Scientist: The target is endoribonuclease L-PSP: MQPIHSALAPAAIGTYSQAVRCGDIVYLSGQIPLDPQTMQLCSDEIRLQINQVFDNLDAVCKAAGGSLANLVKLTVYLVDLNHFPLVNEAMTRYFDEPYPARAAIGVSALPRGAQVEIDGVMVLPASVQG

The starting antibody Fv, numbered sequentially along each chain, is: VH: QVQLVQSGAEVKKPGSSVKVSCKASGYTYTEGSWHWVRQAPGQGLEWMGIIFNLDGVTYYNQRFKGRVTITADESTSTAYMELSSLRSEDTAVYYCARPKGPNWPMEYWGQGTLVTVSS VL: DIVMTQTPLSLSVTPGQPASISCRSSQSLVKAEAINGLHWYLQKPGQSPQLLIYKGSKRASGVPDRFSGSGSGTDFTLKISRVEAEDVGVYYCMQQGVDSATFGQGTKLEIK

Computed backbone of the complex, before any changes:
Amino acid sequence: MQPIHSALAPAAIGTYSQAVRCGDIVYLSGQIPLDPQTMQLCSDEIRLQINQVFDNLDAVCKAAGGSLANLVKLTVYLVDLNHFPLVNEAMTRYFDEPYPARAAIGVSALPRGAQVEIDGVMVLPASVQG
Amino acid sequence: QVQLVQSGAEVKKPGSSVKVSCKASGYTYTEGSWHWVRQAPGQGLEWMGIIFNLDGVTYYNQRFKGRVTITADESTSTAYMELSSLRSEDTAVYYCARPKGPNWPMEYWGQGTLVTVSS
Amino acid sequence: DIVMTQTPLSLSVTPGQPASISCRSSQSLVKAEAINGLHWYLQKPGQSPQLLIYKGSKRASGVPDRFSGSGSGTDFTLKISRVEAEDVGVYYCMQQGVDSATFGQGTKLEIK
Repeated sequence: MQPIHSALAPAAIGTYSQAVRCGDIVYLSGQIPLDPQTMQLCSDEIRLQINQVFDNLDAVCKAAGGSLANLVKLTVYLVDLNHFPLVNEAMTRYFDEPYPARAAIGVSALPRGAQVEIDGVMVLPASVQG
Repeated sequence: QVQLVQSGAEVKKPGSSVKVSCKASGYTYTEGSWHWVRQAPGQGLEWMGIIFNLDGVTYYNQRFKGRVTITADESTSTAYMELSSLRSEDTAVYYCARPKGPNWPMEYWGQGTLVTVSS
Repeated sequence: DIVMTQTPLSLSVTPGQPASISCRSSQSLVKAEAINGLHWYLQKPGQSPQLLIYKGSKRASGVPDRFSGSGSGTDFTLKISRVEAEDVGVYYCMQQGVDSATFGQGTKLEIK
């Protein structure tokens, strides 16, 4: 497996990689709304947190050689499921149709007091081989 | 047919406040936000702020921070923009606007309200 | 704080000729949100603004196909393939994020 790293996403400071690639598939670690430079939550406002999570995911997707357009699956973790429509609104700004497959789940807490976390799976085309 | 109808023109003295209303009829996207935009005579459009109906959260253009307050009353389908500590440069036409649906930009616009600030 | 800069600020066009209006953002639009938050408005004389192009390139309802939008990065363009008399007015680009929106200065289009 090949680890993926982006300086434009929050650094991996524990026992995980930002993402790993196995063949054509990239598994992304869940992102919480940390500012990549300060490593603190970007805001206490949920809409801004959601934006930061997608920005972090995009940075990791770019480091993997793709973009958010290559995501095929997302899992959304929310402390408050009433915020799910806000994720829908953000996704119409960050994605074009067709949208990735998605699940949303309510959780009791997230790291650092975050209100949202999202992980994902990318599929990248294999290199053409002669 | 969606209509946004705003309150009438006002003349105000410097240092006072103004509250402009905007009533929606025929608008079916009740979670939709309300934007406020102004335009000084002969000048361009300037975004003032937004209120989200879903949770009442507001964001304001930093140029107006501390002077503008946007509110909404869902029971009457009406939004309000209050601008305090008025100055002569606040003379402008003030518009409300709403999106057509989720994550649409400002699609429906009110007719505008002229606020004149003169001593 | 994003600043949107339009060029030209004024444009005089012979009917039937093309027109092009540029909009440049003060910040790189490498984030996936940037292109999808860019819109174009037309304000005809004496009227409220009307949406023309949304999400960079999509035409609003009722907008003729002679209007097109494109762009990426920091640079965005509105094109009118054949200007008609009804196209007179002031054109604004607008960048919208979740917590802010910014209009360009406007481009006045007139008929020669």

Colleague: All structures and binding outcomes here are computed predictions, not measurements.

Scientist: With H: and L: marking the antibody's heavy and light chains, and target residues unprefixed, the first candidate is L:Lys31Gln plus L:Asn36His. The lysine forms a salt bridge with Asp55, and the asparagine hydrogen-bonds to the Arg93 backbone. What happens?

Colleague: The pair is predicted to be damaging. No reliable pose emerges, so losing either polar contact is only a possible cause.

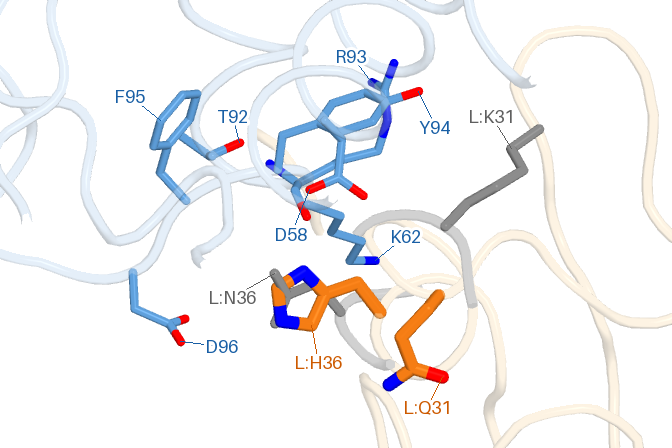
L:Lys31Gln and L:Asn36His near Asp58, Arg93 and Tyr94, with old side chains gray, new ones orange and target residues blue. The close-ups each come from a single predicted structure, whose polar contacts are dashed; the text goes by what most predictions agree on, which may be fewer bonds.

Scientist: What about H:Asp55Ala with L:Ala32Ile? The aspartate pairs with Arg47, while the alanine rests against Tyr94.

Colleague: This is also predicted to be damaging, and the binding geometry is uncertain. Alanine cannot keep the salt bridge, though the branched isoleucine could also fit poorly.

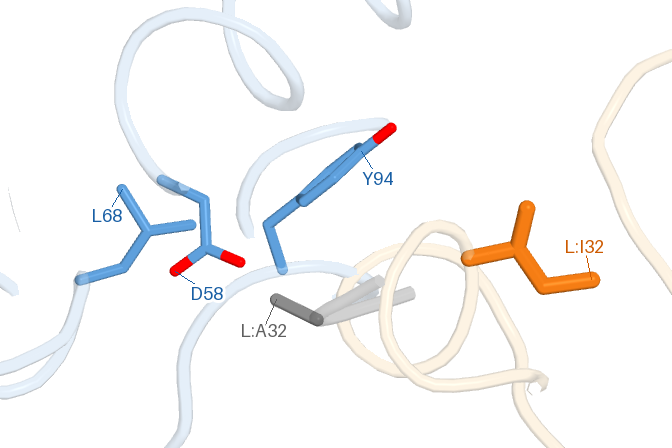
L:Ala32Ile overlaid on the earlier pose, beside Asp58, Leu68 and Tyr94.

Scientist: H:Asn103, in CDR-H3, nestles against Glu89, Thr92 and Arg93, hydrogen-bonding to all three, Glu89 through its backbone. How does H:Asn103Arg fare?

Colleague: The prediction is that it is damaging. Its contacts are unresolved, but a long arginine probably cannot reproduce the compact amide's hydrogen bonds, and Arg93 may repel it.

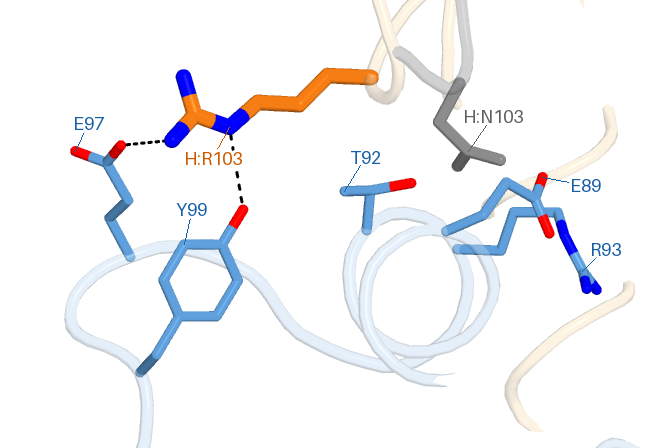
H:Asn103Arg with Glu89, Thr92 and Arg93.

Scientist: And H:Asp55Gln plus L:Lys31Tyr, where the original residues bridge to the target's Arg47 and Asp55, respectively?

Colleague: That candidate is predicted to be severely damaging and cannot be placed confidently. Both replacements are neutral, so losing two salt bridges is a plausible reason.

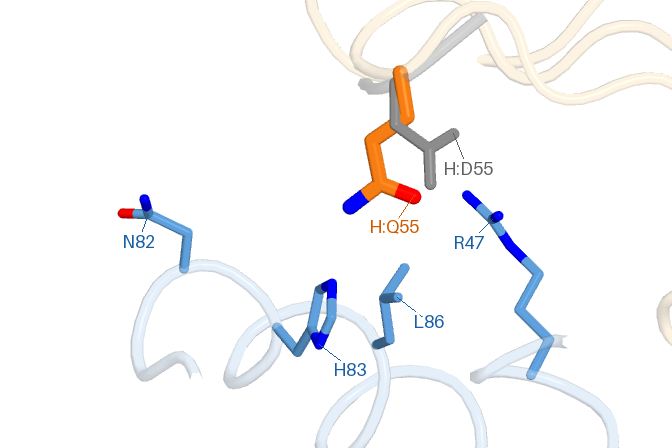
H:Asp55Gln overlaid on the earlier pose, near Arg47 and Leu86.

Scientist: Take H:Val57Asp with L:Lys31Asn. The valine only grazes Glu45 and Arg47, and the lysine lies against the target's Asp55.

Colleague: Together they are predicted to be very damaging. Without a dependable pose, I can only infer that asparagine forfeits the charge pair while the new aspartate may repel Glu45.

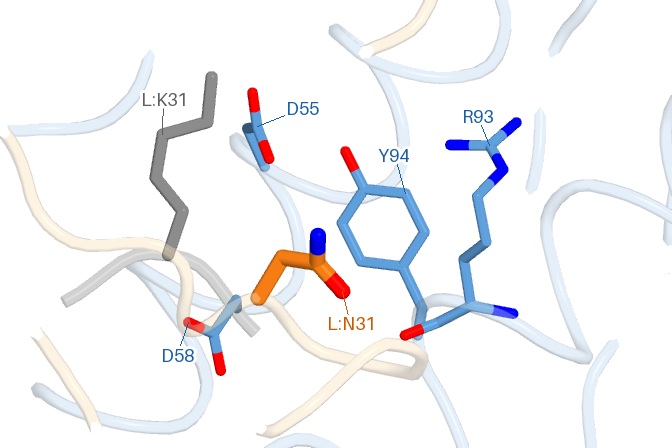
L:Lys31Asn overlaid on the earlier pose, near the target's Asp55 and Asp58.

Scientist: What does H:Asp55Tyr do alone, replacing Arg47's partner in CDR-H2?

Colleague: This single substitution is predicted to be severely damaging. No clear arrangement emerges, but the result suggests that a small acid suits this spot much better than a bulky, neutral ring.

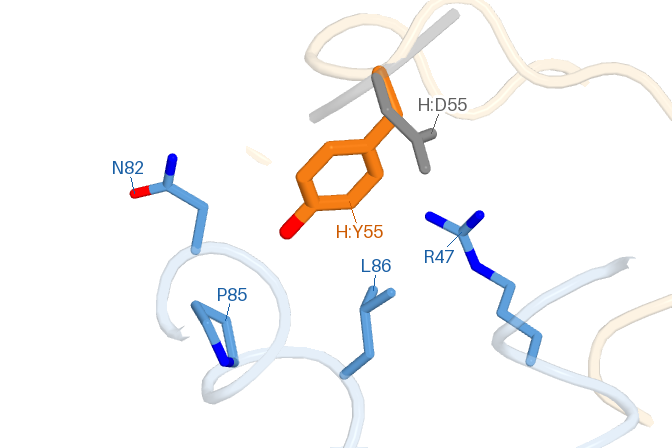
H:Asp55Tyr overlaid on the earlier pose, with Arg47, Pro85 and Leu86.

Scientist: How about H:Phe52Asp and L:Lys31Arg? The phenylalanine leans on Arg47, and the lysine pairs with the target's Asp55.

Colleague: They are predicted to be strongly damaging, with no trustworthy pose. The charges look compatible, so lost aromatic packing or arginine's different shape may be responsible. The starting antibody remains the working design.

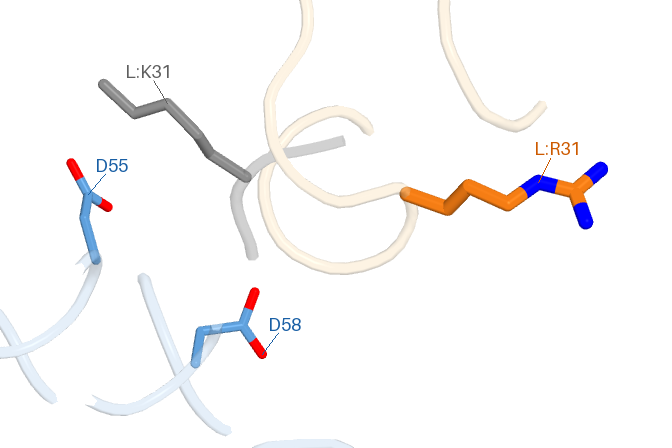
L:Lys31Arg overlaid on the earlier pose, beside the target's Asp55 and Asp58.

Scientist: Consider H:Glu107Asp with L:Asp99Thr. The glutamate has no persistent target contact, and L:Asp99, in CDR-L3, just brushes Leu48.

Colleague: This pair is predicted to be advantageous, and both enter the working design. Threonine packs against Leu48, perhaps through its methyl group, while H:Asp107 makes no stable contact. Elsewhere, the H:Pro102 backbone gains a hydrogen bond to Thr92, and H:Asn103 gains one to Tyr99 but loses its packing against Arg93. CDR-H3 may be settling differently, though neither substitution can be credited alone.

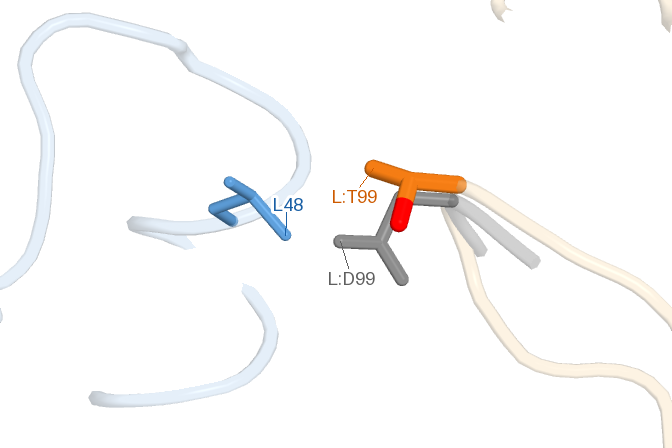
L:Asp99Thr beside Leu48.

Scientist: Next come H:Asp55Trp, L:Glu33Leu and L:Val98Ile. The aspartate pairs with Arg47. The glutamate bridges to Arg93 and hydrogen-bonds to Asn51 and Tyr94, and the valine touches Arg47, Leu48 and Asn51.

Colleague: The trio is predicted to be severely damaging and is dropped. Its placement is uncertain, but trading two salt-bridging acids for hydrophobic residues probably leaves both arginines poorly matched.

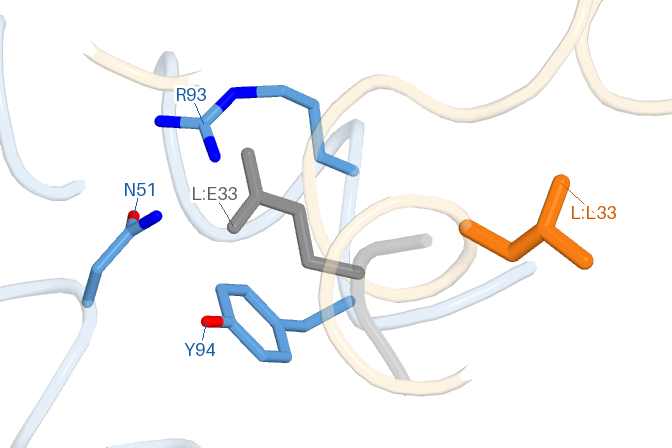
L:Glu33Leu overlaid on the earlier pose, with Asn51, Arg93 and Tyr94.

Scientist: What of H:Pro102Leu, L:Gly97Pro and the reversal L:Thr99Asp? H:Pro102 bonds to Thr92 through its backbone, the glycine has no lasting contact, and L:Thr99 sits against Leu48.

Colleague: Predicted to be advantageous, this candidate becomes the working design. H:Leu102 lies across Asn88, Glu89 and Thr92, L:Pro97 has no consistent contact, and the restored aspartate packs against Leu48. L:Val98 now meets Arg93 and H:Val57 meets Glu45, although H:Asp55 also nears that like charge. Leucine's coverage of the helix may help, as may proline stiffening CDR-L3, but their effects cannot be separated.

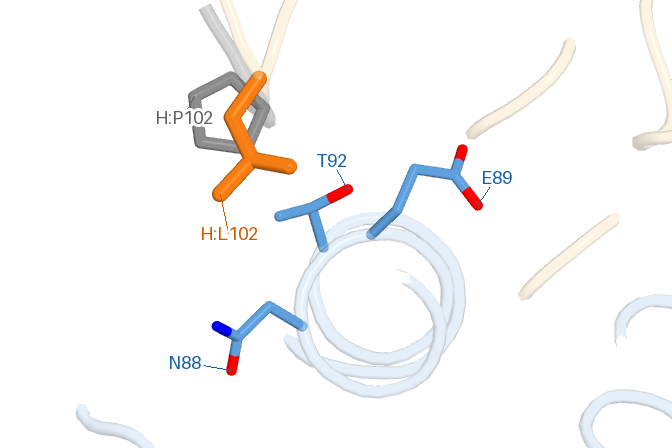
H:Pro102Leu with Asn88, Glu89 and Thr92.

Scientist: And H:Pro105Ile, at a CDR-H3 position with no regular target contact?

Colleague: It is predicted to be tolerated, with essentially no change, so the working design keeps proline. Isoleucine does not engage the target either. Shifts elsewhere may cancel out: L:Val98 gains Leu48 and Asn51, and H:Asp55 no longer crowds Glu45, but H:Glu31 loses Pro85 and H:Val57 loses Glu45.

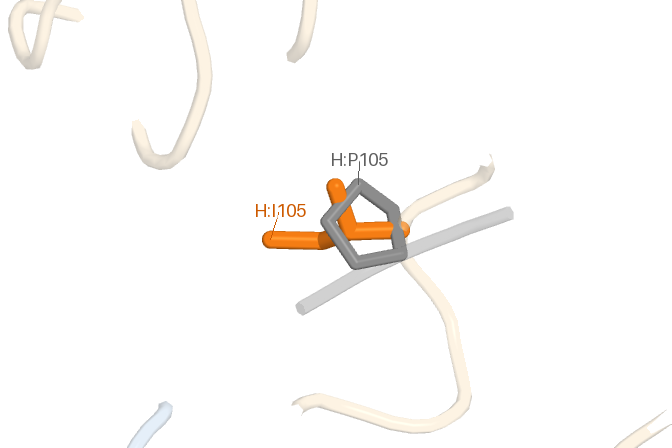
H:Pro105Ile, with no target residue close enough to draw.

Scientist: What happens with L:Ala32Leu, where the CDR-L1 alanine touches Tyr94?

Colleague: That substitution is predicted to be advantageous and joins the working design. Leucine keeps Tyr94 and reaches Leu68, while L:Glu33 gains packing against Asn51. It likely covers a hydrophobic patch that alanine is too short to span. The earlier isoleucine comes paired with H:Asp55Ala, so its own effect is unknown.

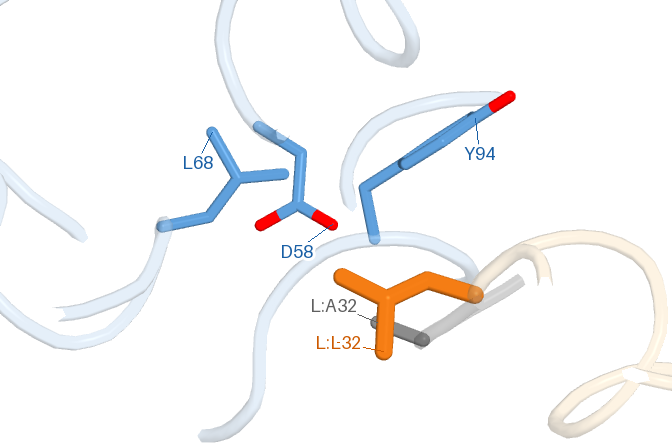
L:Ala32Leu with Asp58, Leu68 and Tyr94.

Scientist: How do L:Asn36Asp and L:Asp99Thr fare? The asparagine rests on Arg93 and bonds to its backbone, and L:Asp99 contacts Leu48.

Colleague: They are predicted to be highly damaging, so neither is kept. L:Asp36 has no stable contact, threonine meets Glu45 instead of Leu48, and H:Leu102 loses Asn88, among other shifts. Since this threonine also appears in an advantageous candidate, suspicion falls on L:Asn36Asp, which removes a hydrogen-bond donor, but it is not tested alone.

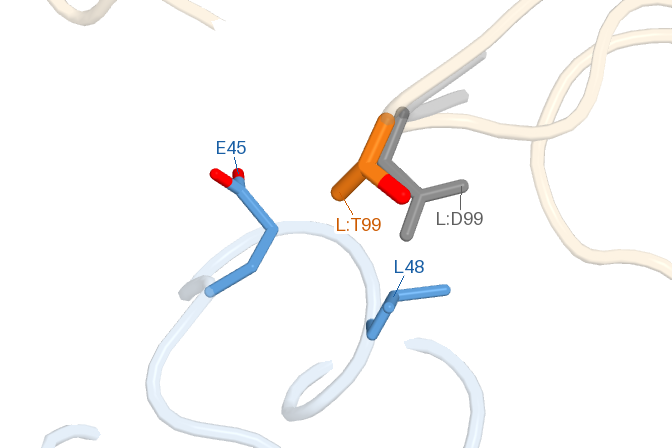
L:Asp99Thr near Glu45 and Leu48, with the old binder overlaid on the new pose.

Scientist: What about H:Asp55Glu, H:Leu102Val and L:Glu33Asp? H:Asp55 pairs with Arg47 near Glu45, the leucine covers Asn88, Glu89 and Thr92, and L:Glu33 pairs with Arg93 while touching Asn51 and Tyr94.

Colleague: The combination is predicted to be severely damaging, leaving the working design unchanged. No convincing pose emerges. Every charge is preserved, which suggests that side-chain length or shape matters at one or more of these positions.

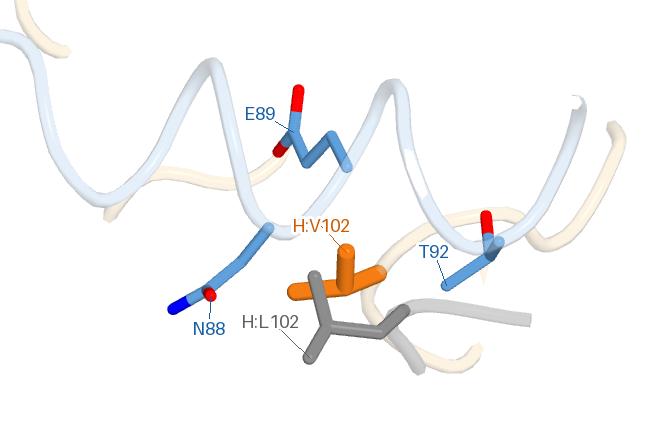
H:Leu102Val overlaid on the earlier pose, with Asn88, Glu89 and Thr92.

Scientist: Which design is best overall?

Colleague: The one carrying H:Pro102Leu, H:Glu107Asp, L:Ala32Leu and L:Gly97Pro. Its predicted binding is far better than the starting antibody's, with moderate confidence in the interface. Its sequence is: VH: QVQLVQSGAEVKKPGSSVKVSCKASGYTYTEGSWHWVRQAPGQGLEWMGIIFNLDGVTYYNQRFKGRVTITADESTSTAYMELSSLRSEDTAVYYCARPKGLNWPMDYWGQGTLVTVSS VL: DIVMTQTPLSLSVTPGQPASISCRSSQSLVKLEAINGLHWYLQKPGQSPQLLIYKGSKRASGVPDRFSGSGSGTDFTLKISRVEAEDVGVYYCMQQPVDSATFGQGTKLEIK

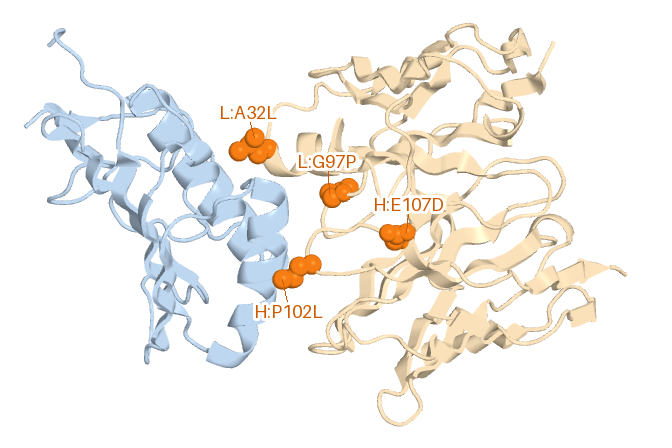
The final complex, with the target pale blue, the binder pale orange and side chains that differ from the start as orange spheres.

Scientist: So what does this target want from a binder?

Colleague: The predictions favor matched charges with suitable reach: H:Asp55 for Arg47, L:Glu33 for Arg93 and L:Lys31 for the target's Asp55. L:Lys55 and L:Lys58 also pair with Asp96, though neither is varied. Compact amides are favored at L:Asn36, by the Arg93 backbone, and H:Asn103, by Thr92.

Around these, the predictions favor hydrophobic packing: L:Leu32 against Leu68 and Tyr94, H:Leu102 along Asn88, Glu89 and Thr92, and H:Phe52 on Arg47. Single substitutions support H:Asp55, H:Asn103 and L:Leu32, while the other preferences rest on combinations. The predictions argue against neutralizing the salt bridges, putting charges in place of those amides, or assuming that a swap is harmless because it keeps the charge.